User: The target is a bacterial nucleotidyltransferase: MERLRLRYTDAKRALDTLKEILEKPFSIVVRDATIQRFEYTFEALWKFLKEYLKEQEGIISNSPKTCFRDAFSAGLLSEEEAVKFLEMTDDRNMTAHTYNENVAQILYKRINEHSVFMERLMQNIEKKWKLQG

The starting binder is a nanobody, numbered sequentially along its chain: EVQLAESGGGLVEPGGSLRLSCAASGRTSSILLMGWGRQAPGKQRELVATINRAGYALYVDSVKGRFTISRDNAKNTVYLQMNSLKPEDTAVYYCNANYRLYDGGQEESWGQGTQVTVSS

Modelled complex:
């Protein structure tokens, strides 16, 4: 329980920083910071989801893609949302290549939509967690 | 010091398919990304698709769902399967690689290009 609360706090804070930078006008500095915030928000979110599934659903998931598929099975994501998170995982794996300006620009254009789905997942977990007590 | 040889261009009707290939040679162990760009007449060259050594790919929106990039690591070859081709896909397609230099910097290589024409 303590570990789950720490993961929740980290994910919530990370998502807040991502939502904050998404309000700023474009510049190369803002773009690069947005990609970095997406990167660490993605990591914090899937680790929170992993801990939630383990502690509250009894499900062991060992990778981001497995976590998102299991979240679908647990009713935390719709089928459409699960597909979006699998795509998001691929985008996360490409963040290492932002030295390529085209890669950076493609990733940047997608991050606002990613943040919307991240927030929905957080809200879905919060709702289900509150109902369980 | 990375050389790229592409093939597979041609003339095809709308709705048709082509498969492009690109073989890399030279310092292939230093390659970080391989991919494809295209340049239509009167336009700037644009990225089409790129794939890293782990097999993760990115596509521009205009080709997502129609084009598939893949790689054969043993042959240092990347492929672009182009399905449901449209006249607006007409362009010279260039193979591209990003690779690591000895000093830790990065460099980009482009192939000679192969013409793809989608026309009835």
């Amino acid at each position: 329980m303590e570990r789950l609360r720490l993961r929740y706090t980290d994910a919530k804070r990370a998502l807040d920083t991502l939502k904050e930078i998404l309000e700023k006008p474009f510049s190369i500095v803002v773009r690069d910071a947005t990609i970095q915030r997406f990167e660490y928000t993605f990591e914090a979110l899937w680790k929170f989801l992993k801990e939630y599934l383990k502690e509250q659903e009894g499900i062991i998931s060992n990778s981001p893609k497995t976590c998102f598929r299991d979240a679908f099975s647990a009713g935390l994501l719709s089928e459409e949302e699960a597909v979006k998170f699998l795509e998001m995982t691929d985008d996360r794996n490409m963040t290492a290549h932002t030295y390529n300006e085209n890669v950076a620009q493609i990733l940047y254009k997608r991050i606002n939509e990613h943040s919307v789905f991240m927030e929905r997942l957080m809200q879905n977990i919060e709702k289900k967690w509150k109902l369980q007590g | 010091e990375v050389q790229l040889a592409e093939s597979g261009g041609g003339l095809v009707e709308p709705g048709g398919s082509l498969r492009l290939s690109c073989a890399a040679s030279g310092r292939t162990s230093s390659i970080l990304l391989m991919g494809w760009g295209r340049q239509a007449p009167g336009k700037q060259r644009e990225l089409v698709a790129t794939i890293n050594r782990a097999g993760y790919a990115l596509y521009v929106d205009s080709v997502k769902g129609r084009f598939t990039i893949s790689r054969d690591n043993a042959k240092n070859t990347v492929y672009l399967q182009m399905n449901s081709l449209k006249p607006e896909d007409t362009a010279v397609y260039y193979c591209n690689a990003n690779y690591r230099l000895y000093d830790g910097g990065q460099e980009e290589s482009w192939g000679q290009g192969t013409q793809v024409t989608v026309s009835s």

Expert: All structures and outcomes here are computed predictions rather than measurements, so real binding may differ.

User: What happens with tryptophan in place of Tyr56 and leucine in place of Tyr59, both in the binder's CDR2?

Expert: Predicted affinity is far lower. In the starting binder, Tyr56 lies against target Asp90 and Asn93, while the backbone of Tyr59 hydrogen-bonds to target Arg110. The variant cannot be placed reliably, so its contacts are unknown. The bulkier tryptophan may fit poorly, but this design cannot separate the substitutions. The starting binder remains the parent sequence.

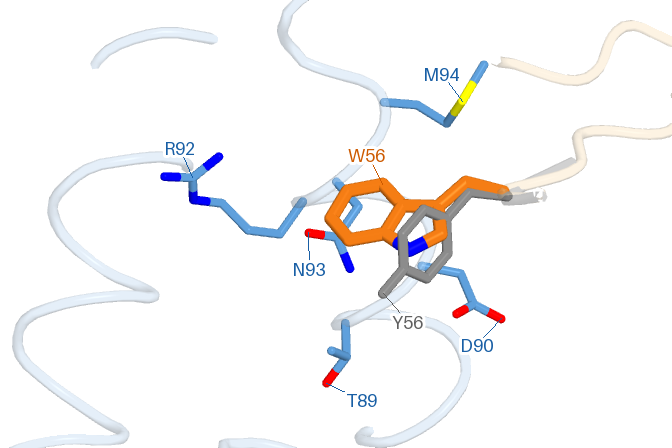
Tryptophan (orange) in place of Tyr56 (gray), overlaid on the earlier pose, with target Asp90, Asn93 and Met94 in blue. In every panel, a dashed line is a polar contact in that particular model; some don't hold up in repeat predictions, and the text doesn't count them.

User: What about glutamate in place of Leu32 in CDR1, with aspartate in place of Asn52 and leucine in place of Ala57 in CDR2?

Expert: Predicted affinity increases, and this becomes the parent sequence. Glu32 hydrogen-bonds to target Tyr99, where leucine simply packed. Asp52, similar in shape to asparagine, keeps the contact with target Met94 and His97 and the hydrogen bond to that histidine. Leu57 grazes target Asp90 and Met94, whereas alanine had no consistent contact. No single substitution can be credited.

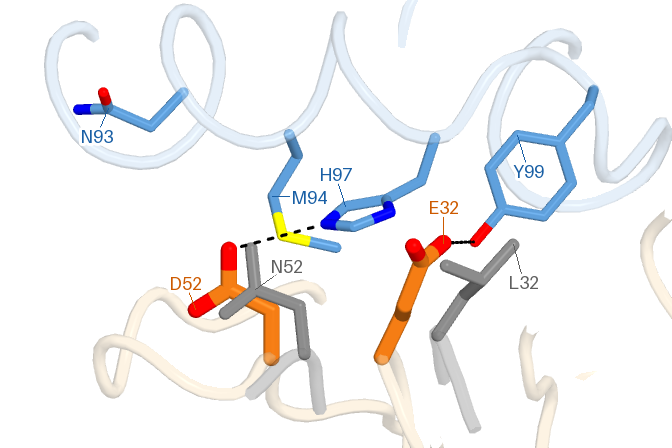
Aspartate in place of Asn52 and glutamate in place of Leu32, with target Met94, His97 and Tyr99.

User: And histidine in place of Leu58 in CDR2, with phenylalanine in place of Gln106 in CDR3?

Expert: The pair is predicted to be severely damaging. In the parent sequence, Leu58 sits against target Met94, Val103 and Ile106, and Gln106 meets target Tyr99. No dependable complex emerges for the variant. A polar imidazole plausibly suits that hydrophobic patch less well than leucine, though the phenylalanine may also contribute.

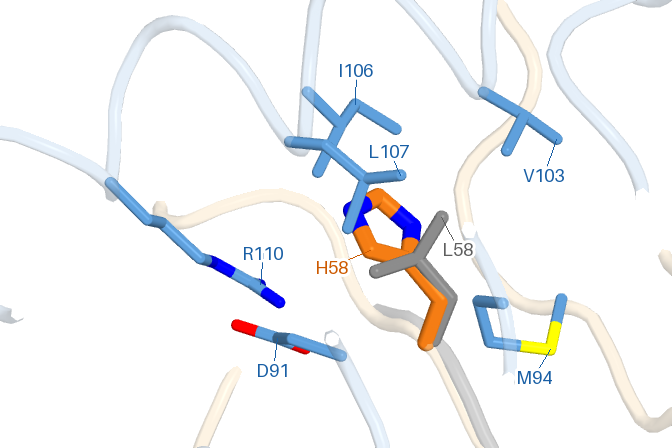
Histidine in place of Leu58, overlaid on the earlier pose, with target Met94, Val103, Ile106 and Leu107.

User: How does the binder fare with isoleucine in place of Leu33, glycine in place of Tyr56 and phenylalanine in place of Leu58?

Expert: It comes out far behind in the prediction, with no trustworthy placement. In the parent sequence, Leu33 in CDR1 rests on target His97, and Tyr56 covers target Asp90, Asn93 and Met94. Glycine removes that ring, isoleucine moves a branch closer to the backbone, and phenylalanine brings a rigid ring to the hydrophobic patch. Any of these could spoil the fit.

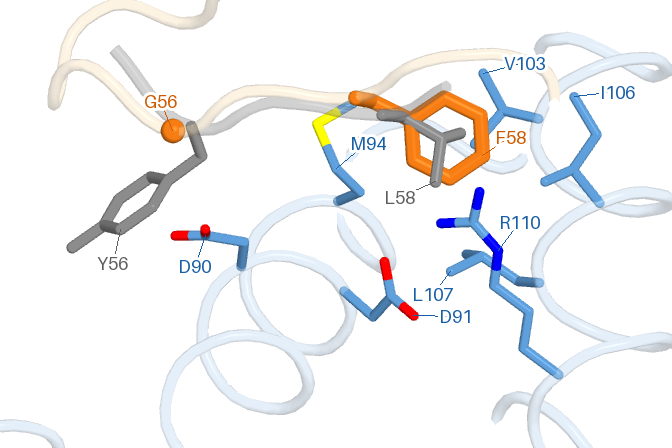
Phenylalanine in place of Leu58 and glycine in place of Tyr56, with target Asp90, Met94, Val103 and Ile106.

User: What follows from histidine in place of Leu57, glutamine in place of Asn98 and tryptophan in place of Gln106?

Expert: Predicted affinity decreases. His57 stays at the fringe of the interface, and Trp106 still meets target Tyr99. In CDR3, Gln98 keeps the hydrogen bond to target Asn100 but leans on that residue instead of target Tyr99, which also loses its hydrogen bond with binder Glu32. A looser hold on this tyrosine may account for the drop.

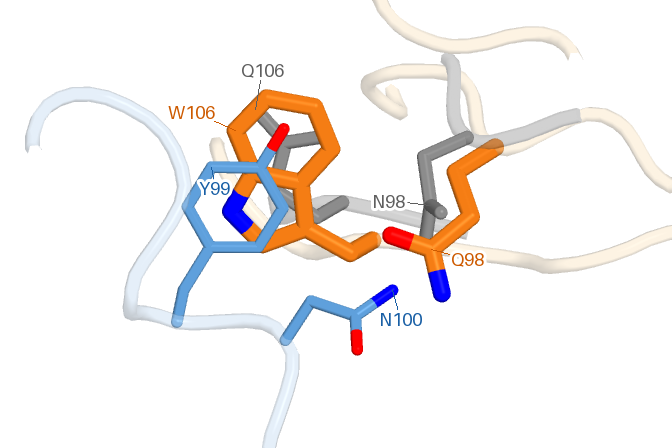
Glutamine in place of Asn98 and tryptophan in place of Gln106, with target Tyr99 and Asn100.

User: What does threonine in place of Leu33 do alone?

Expert: The predicted effect is negative. Threonine still touches target His97, but binder Asn98 loses its hydrogen bond to target Asn100. The shorter, more polar side chain may support this part of the interface less well than leucine, which is retained.

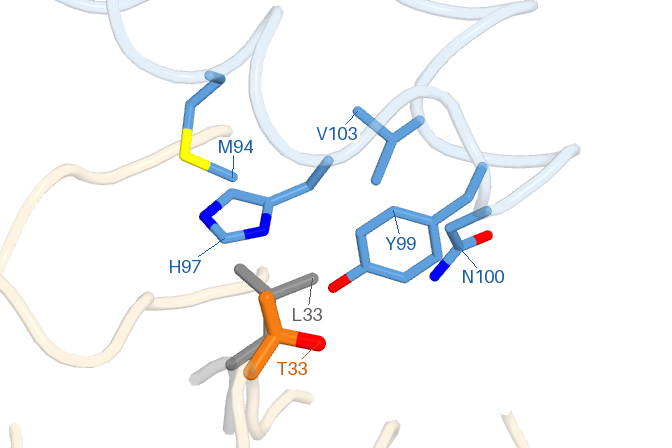
Threonine in place of Leu33, with target His97, Tyr99 and Asn100.

User: Suppose the binder has leucine in place of Glu32 and tyrosine in place of Gln106.

Expert: That design comes out ahead in the prediction, and both substitutions are carried forward. The restored Leu32 trades the hydrogen bond to target Tyr99 for packing, and Tyr106 contacts the same residue, as glutamine did. Nonpolar and aromatic surfaces may suit that ring well. The result also suggests that glutamate was not essential to the earlier gain.

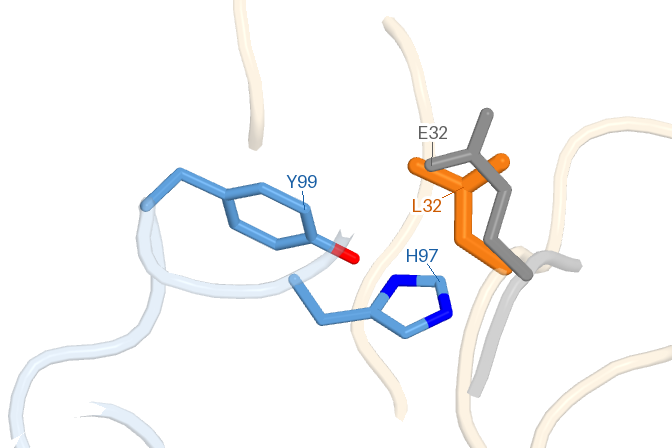
Leucine in place of Glu32, with target His97 and Tyr99.

User: How about serine in place of Gly105 in CDR3?

Expert: It is predicted to be tolerated, with affinity essentially unchanged. Neither residue makes a lasting contact with the target, so the added hydroxyl appears to have little to offer. The parent sequence keeps glycine.

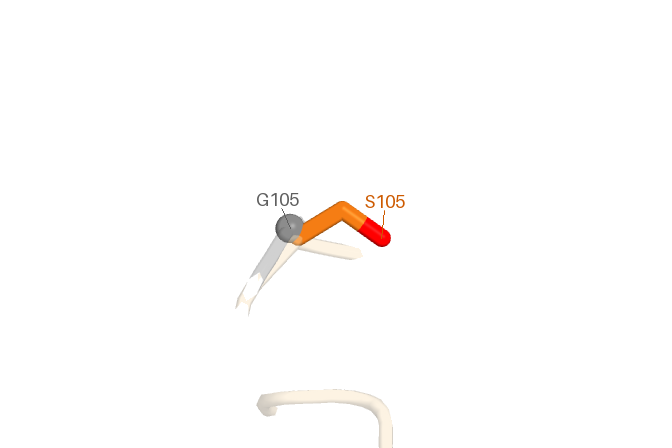
Serine in place of Gly105, with no target residue near enough to show.

User: And leucine in place of Tyr59 by itself?

Expert: Predicted affinity is higher, so Leu59 joins the parent sequence. The hydrogen bond to target Arg110 persists, since it comes from the backbone. Nearby, binder Leu58 gains contact with target Leu107, while binder Asp52 loses contact with target Met94, so the benefit may come from a small shift of CDR2. This also points to tryptophan as the likelier problem in the first design, although the surrounding sequence differs.

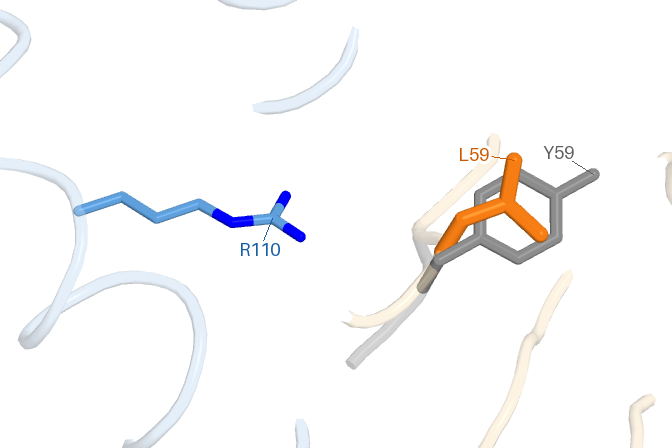
Leucine in place of Tyr59, with target Arg110.

User: What about isoleucine in place of Leu32, arginine in place of Asn98 and serine in place of Tyr106?

Expert: Predicted affinity decreases sharply. All three original residues press against target Tyr99. Now Ile32 only brushes it and target His97, Ser106 has no stable contact, and Arg98 touches the tyrosine but lacks the hydrogen bond to target Asn100. Binder Leu47 and Leu58 also lose target Ile106 and Leu107, respectively. Thinning the packing around the tyrosine seems to loosen the neighboring patch too.

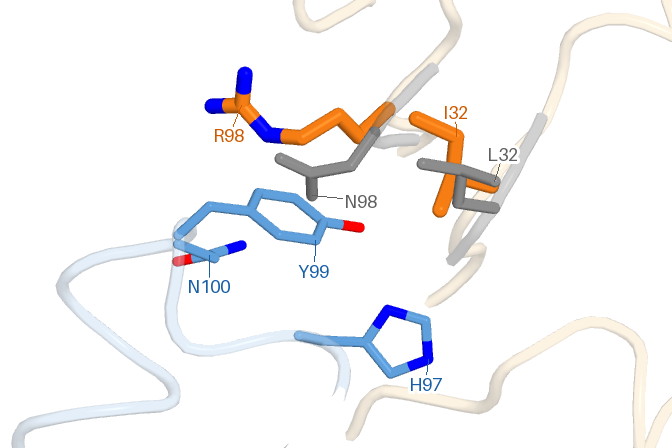
Arginine in place of Asn98 and isoleucine in place of Leu32, with target His97, Tyr99 and Asn100.

User: What is the result of asparagine in place of Tyr56 and aspartate in place of Leu58?

Expert: The predicted effect is strongly negative, and the binder's position becomes uncertain. Leu58 had been nestled against target Met94, Val103, Ile106 and Leu107, where burying a carboxylate would probably be costly. Asparagine also offers much less surface than tyrosine to target Asp90, Asn93 and Met94.

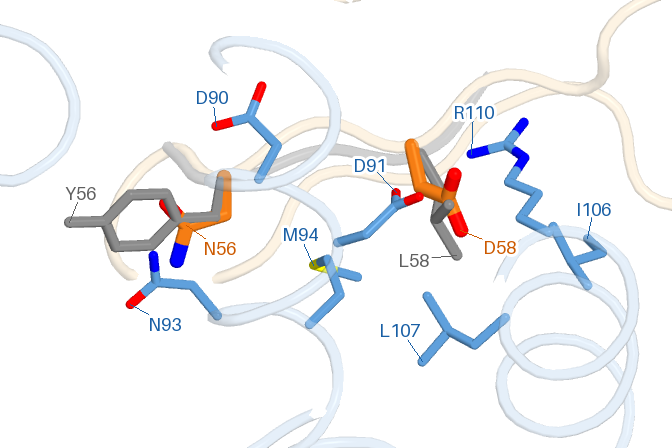
Aspartate in place of Leu58 and asparagine in place of Tyr56, overlaid on the earlier pose, with target Asp90, Asn93, Met94 and Ile106.

User: Consider tyrosine in place of Leu33, arginine in place of Asn98 and lysine in place of Tyr106.

Expert: Predicted affinity is much lower. The original residues engage target His97, Tyr99 and Asn100, but the variant yields no reliable arrangement to compare. Crowding beside the histidine, or long charged chains around the target's tyrosine, could be responsible.

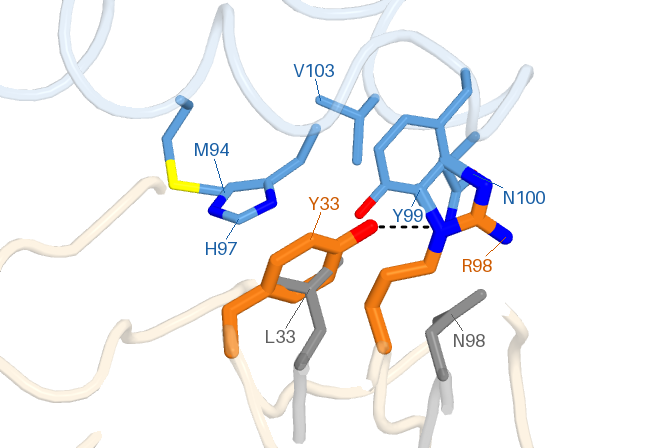
Tyrosine in place of Leu33 and arginine in place of Asn98, with target His97, Tyr99 and Asn100.

User: And glutamine in place of Leu33, asparagine in place of Leu57 and tyrosine in place of Leu59?

Expert: This design comes out behind in the prediction. Gln33 stays against target His97 and adds hydrogen bonds to target Tyr99 and Asn100, while positions 57 and 59 keep their contacts. However, binder Tyr56 loses target Met94, binder Leu58 loses target Leu107, and the salt bridge from framework Lys64 to target Glu87 disappears. The new hydrogen bonds apparently do not repay these losses, some of which may stem from undoing Leu59.

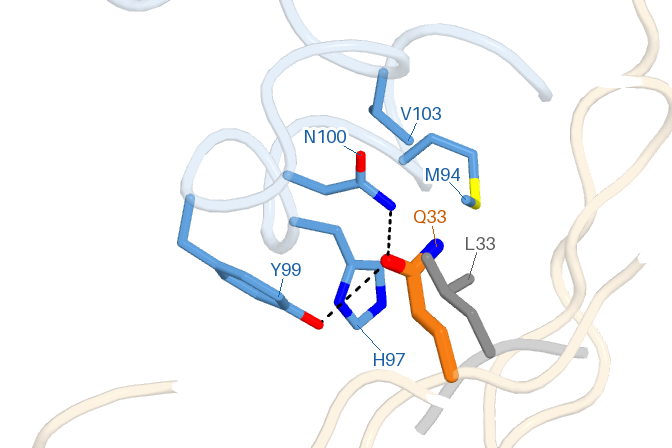
Glutamine in place of Leu33, with target His97, Tyr99 and Asn100.

User: What happens with isoleucine in place of Leu58 and arginine in place of the binder's own Tyr99, in CDR3?

Expert: The pair is predicted to be advantageous and enters the parent sequence. Ile58 preserves leucine's aliphatic character and its contacts with target Met94, Val103, Ile106 and Leu107, and binder Asp52 regains target Met94. Binder position 99 has no persistent target contact before or after. These contacts do not clearly explain the gain or show which substitution supplies it.

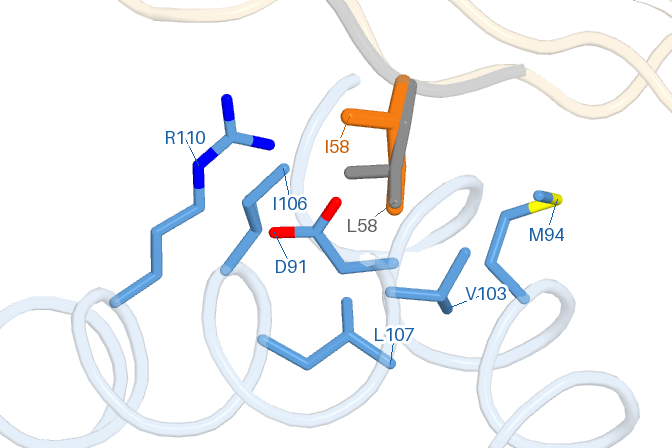
Isoleucine in place of Leu58, with target Met94, Val103, Ile106 and Leu107.

User: How about valine in place of Tyr56 and lysine in place of Tyr106?

Expert: Predicted affinity decreases greatly. Val56 reaches target Asn93 and Met94 but no longer Asp90, while Lys106 still lies along target Tyr99. Binder Ile58 exchanges target Val103 for Arg110, and binder Asp52 loses target Met94. The aromatic rings may provide broad surfaces that these replacements cannot match.

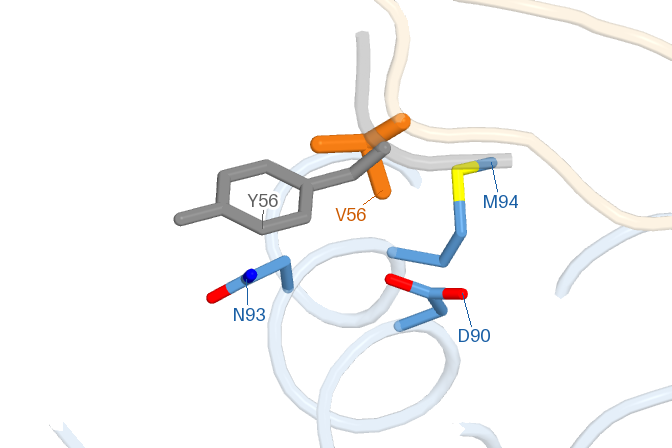
Valine in place of Tyr56, with target Asp90, Asn93 and Met94.

User: What does glutamate in place of Leu33 do?

Expert: It is predicted to be highly damaging. Leucine rests against target His97, whereas the variant has no credible docked structure. Since this is the only substitution, the position probably tolerates a negative charge poorly, perhaps because the carboxylate would be partly shielded from water.

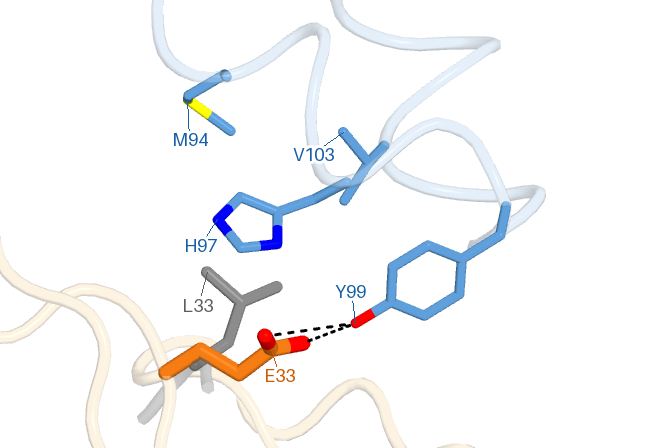
Glutamate in place of Leu33, with target Met94, His97, Tyr99 and Val103.

User: Which design is best overall?

Expert: It is the one that introduces Ile58 and Arg99, and its predicted affinity is far higher than the starting binder's. It also carries Asp52, Leu57, Leu59 and Tyr106, and its interface is modelled with confidence.

Its sequence is: EVQLAESGGGLVEPGGSLRLSCAASGRTSSILLMGWGRQAPGKQRELVATIDRAGYLILVDSVKGRFTISRDNAKNTVYLQMNSLKPEDTAVYYCNANRRLYDGGYEESWGQGTQVTVSS

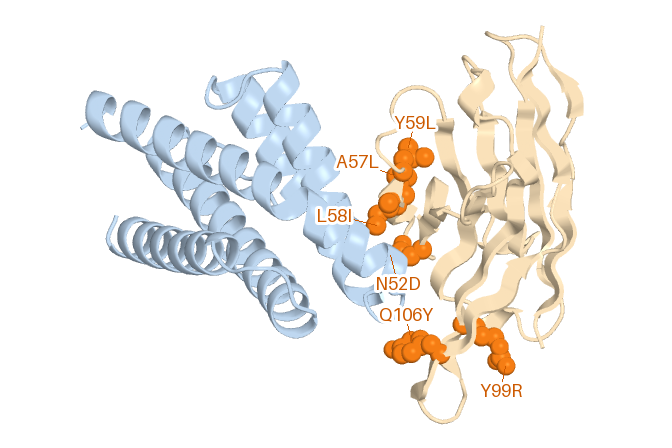
The whole final complex, with the target pale blue, the binder pale orange and side chains that differ from the start as orange spheres.

User: What does this target want from a binder?

Expert: The predictions favor a branched aliphatic residue at binder position 58 against target Met94, Val103, Ile106 and Leu107, with framework Leu47 alongside on target Asn102 and Ile106. They favor Tyr56 across target Asp90, Asn93 and Met94. Target His97 is best served by packing from Leu33 and a hydrogen bond from a short polar residue such as Asp52.

Around target Tyr99, the preferred combination is Leu32, Tyr106 and Asn98, which also hydrogen-bonds to target Asn100. Position 59 engages target Arg110 through its backbone, with leucine preferred over tyrosine. In the final model, framework Asp61 and Lys64 form salt bridges with target Arg110 and Glu87, respectively, although Lys64 also lies near the like charge of that arginine.

The clearest things to avoid are glutamate and threonine at position 33. With less certainty, because the substitutions come in combinations, the predictions also disfavor replacing Tyr56, putting polar or aromatic residues at 58, lengthening Asn98, and using serine or lysine at 106.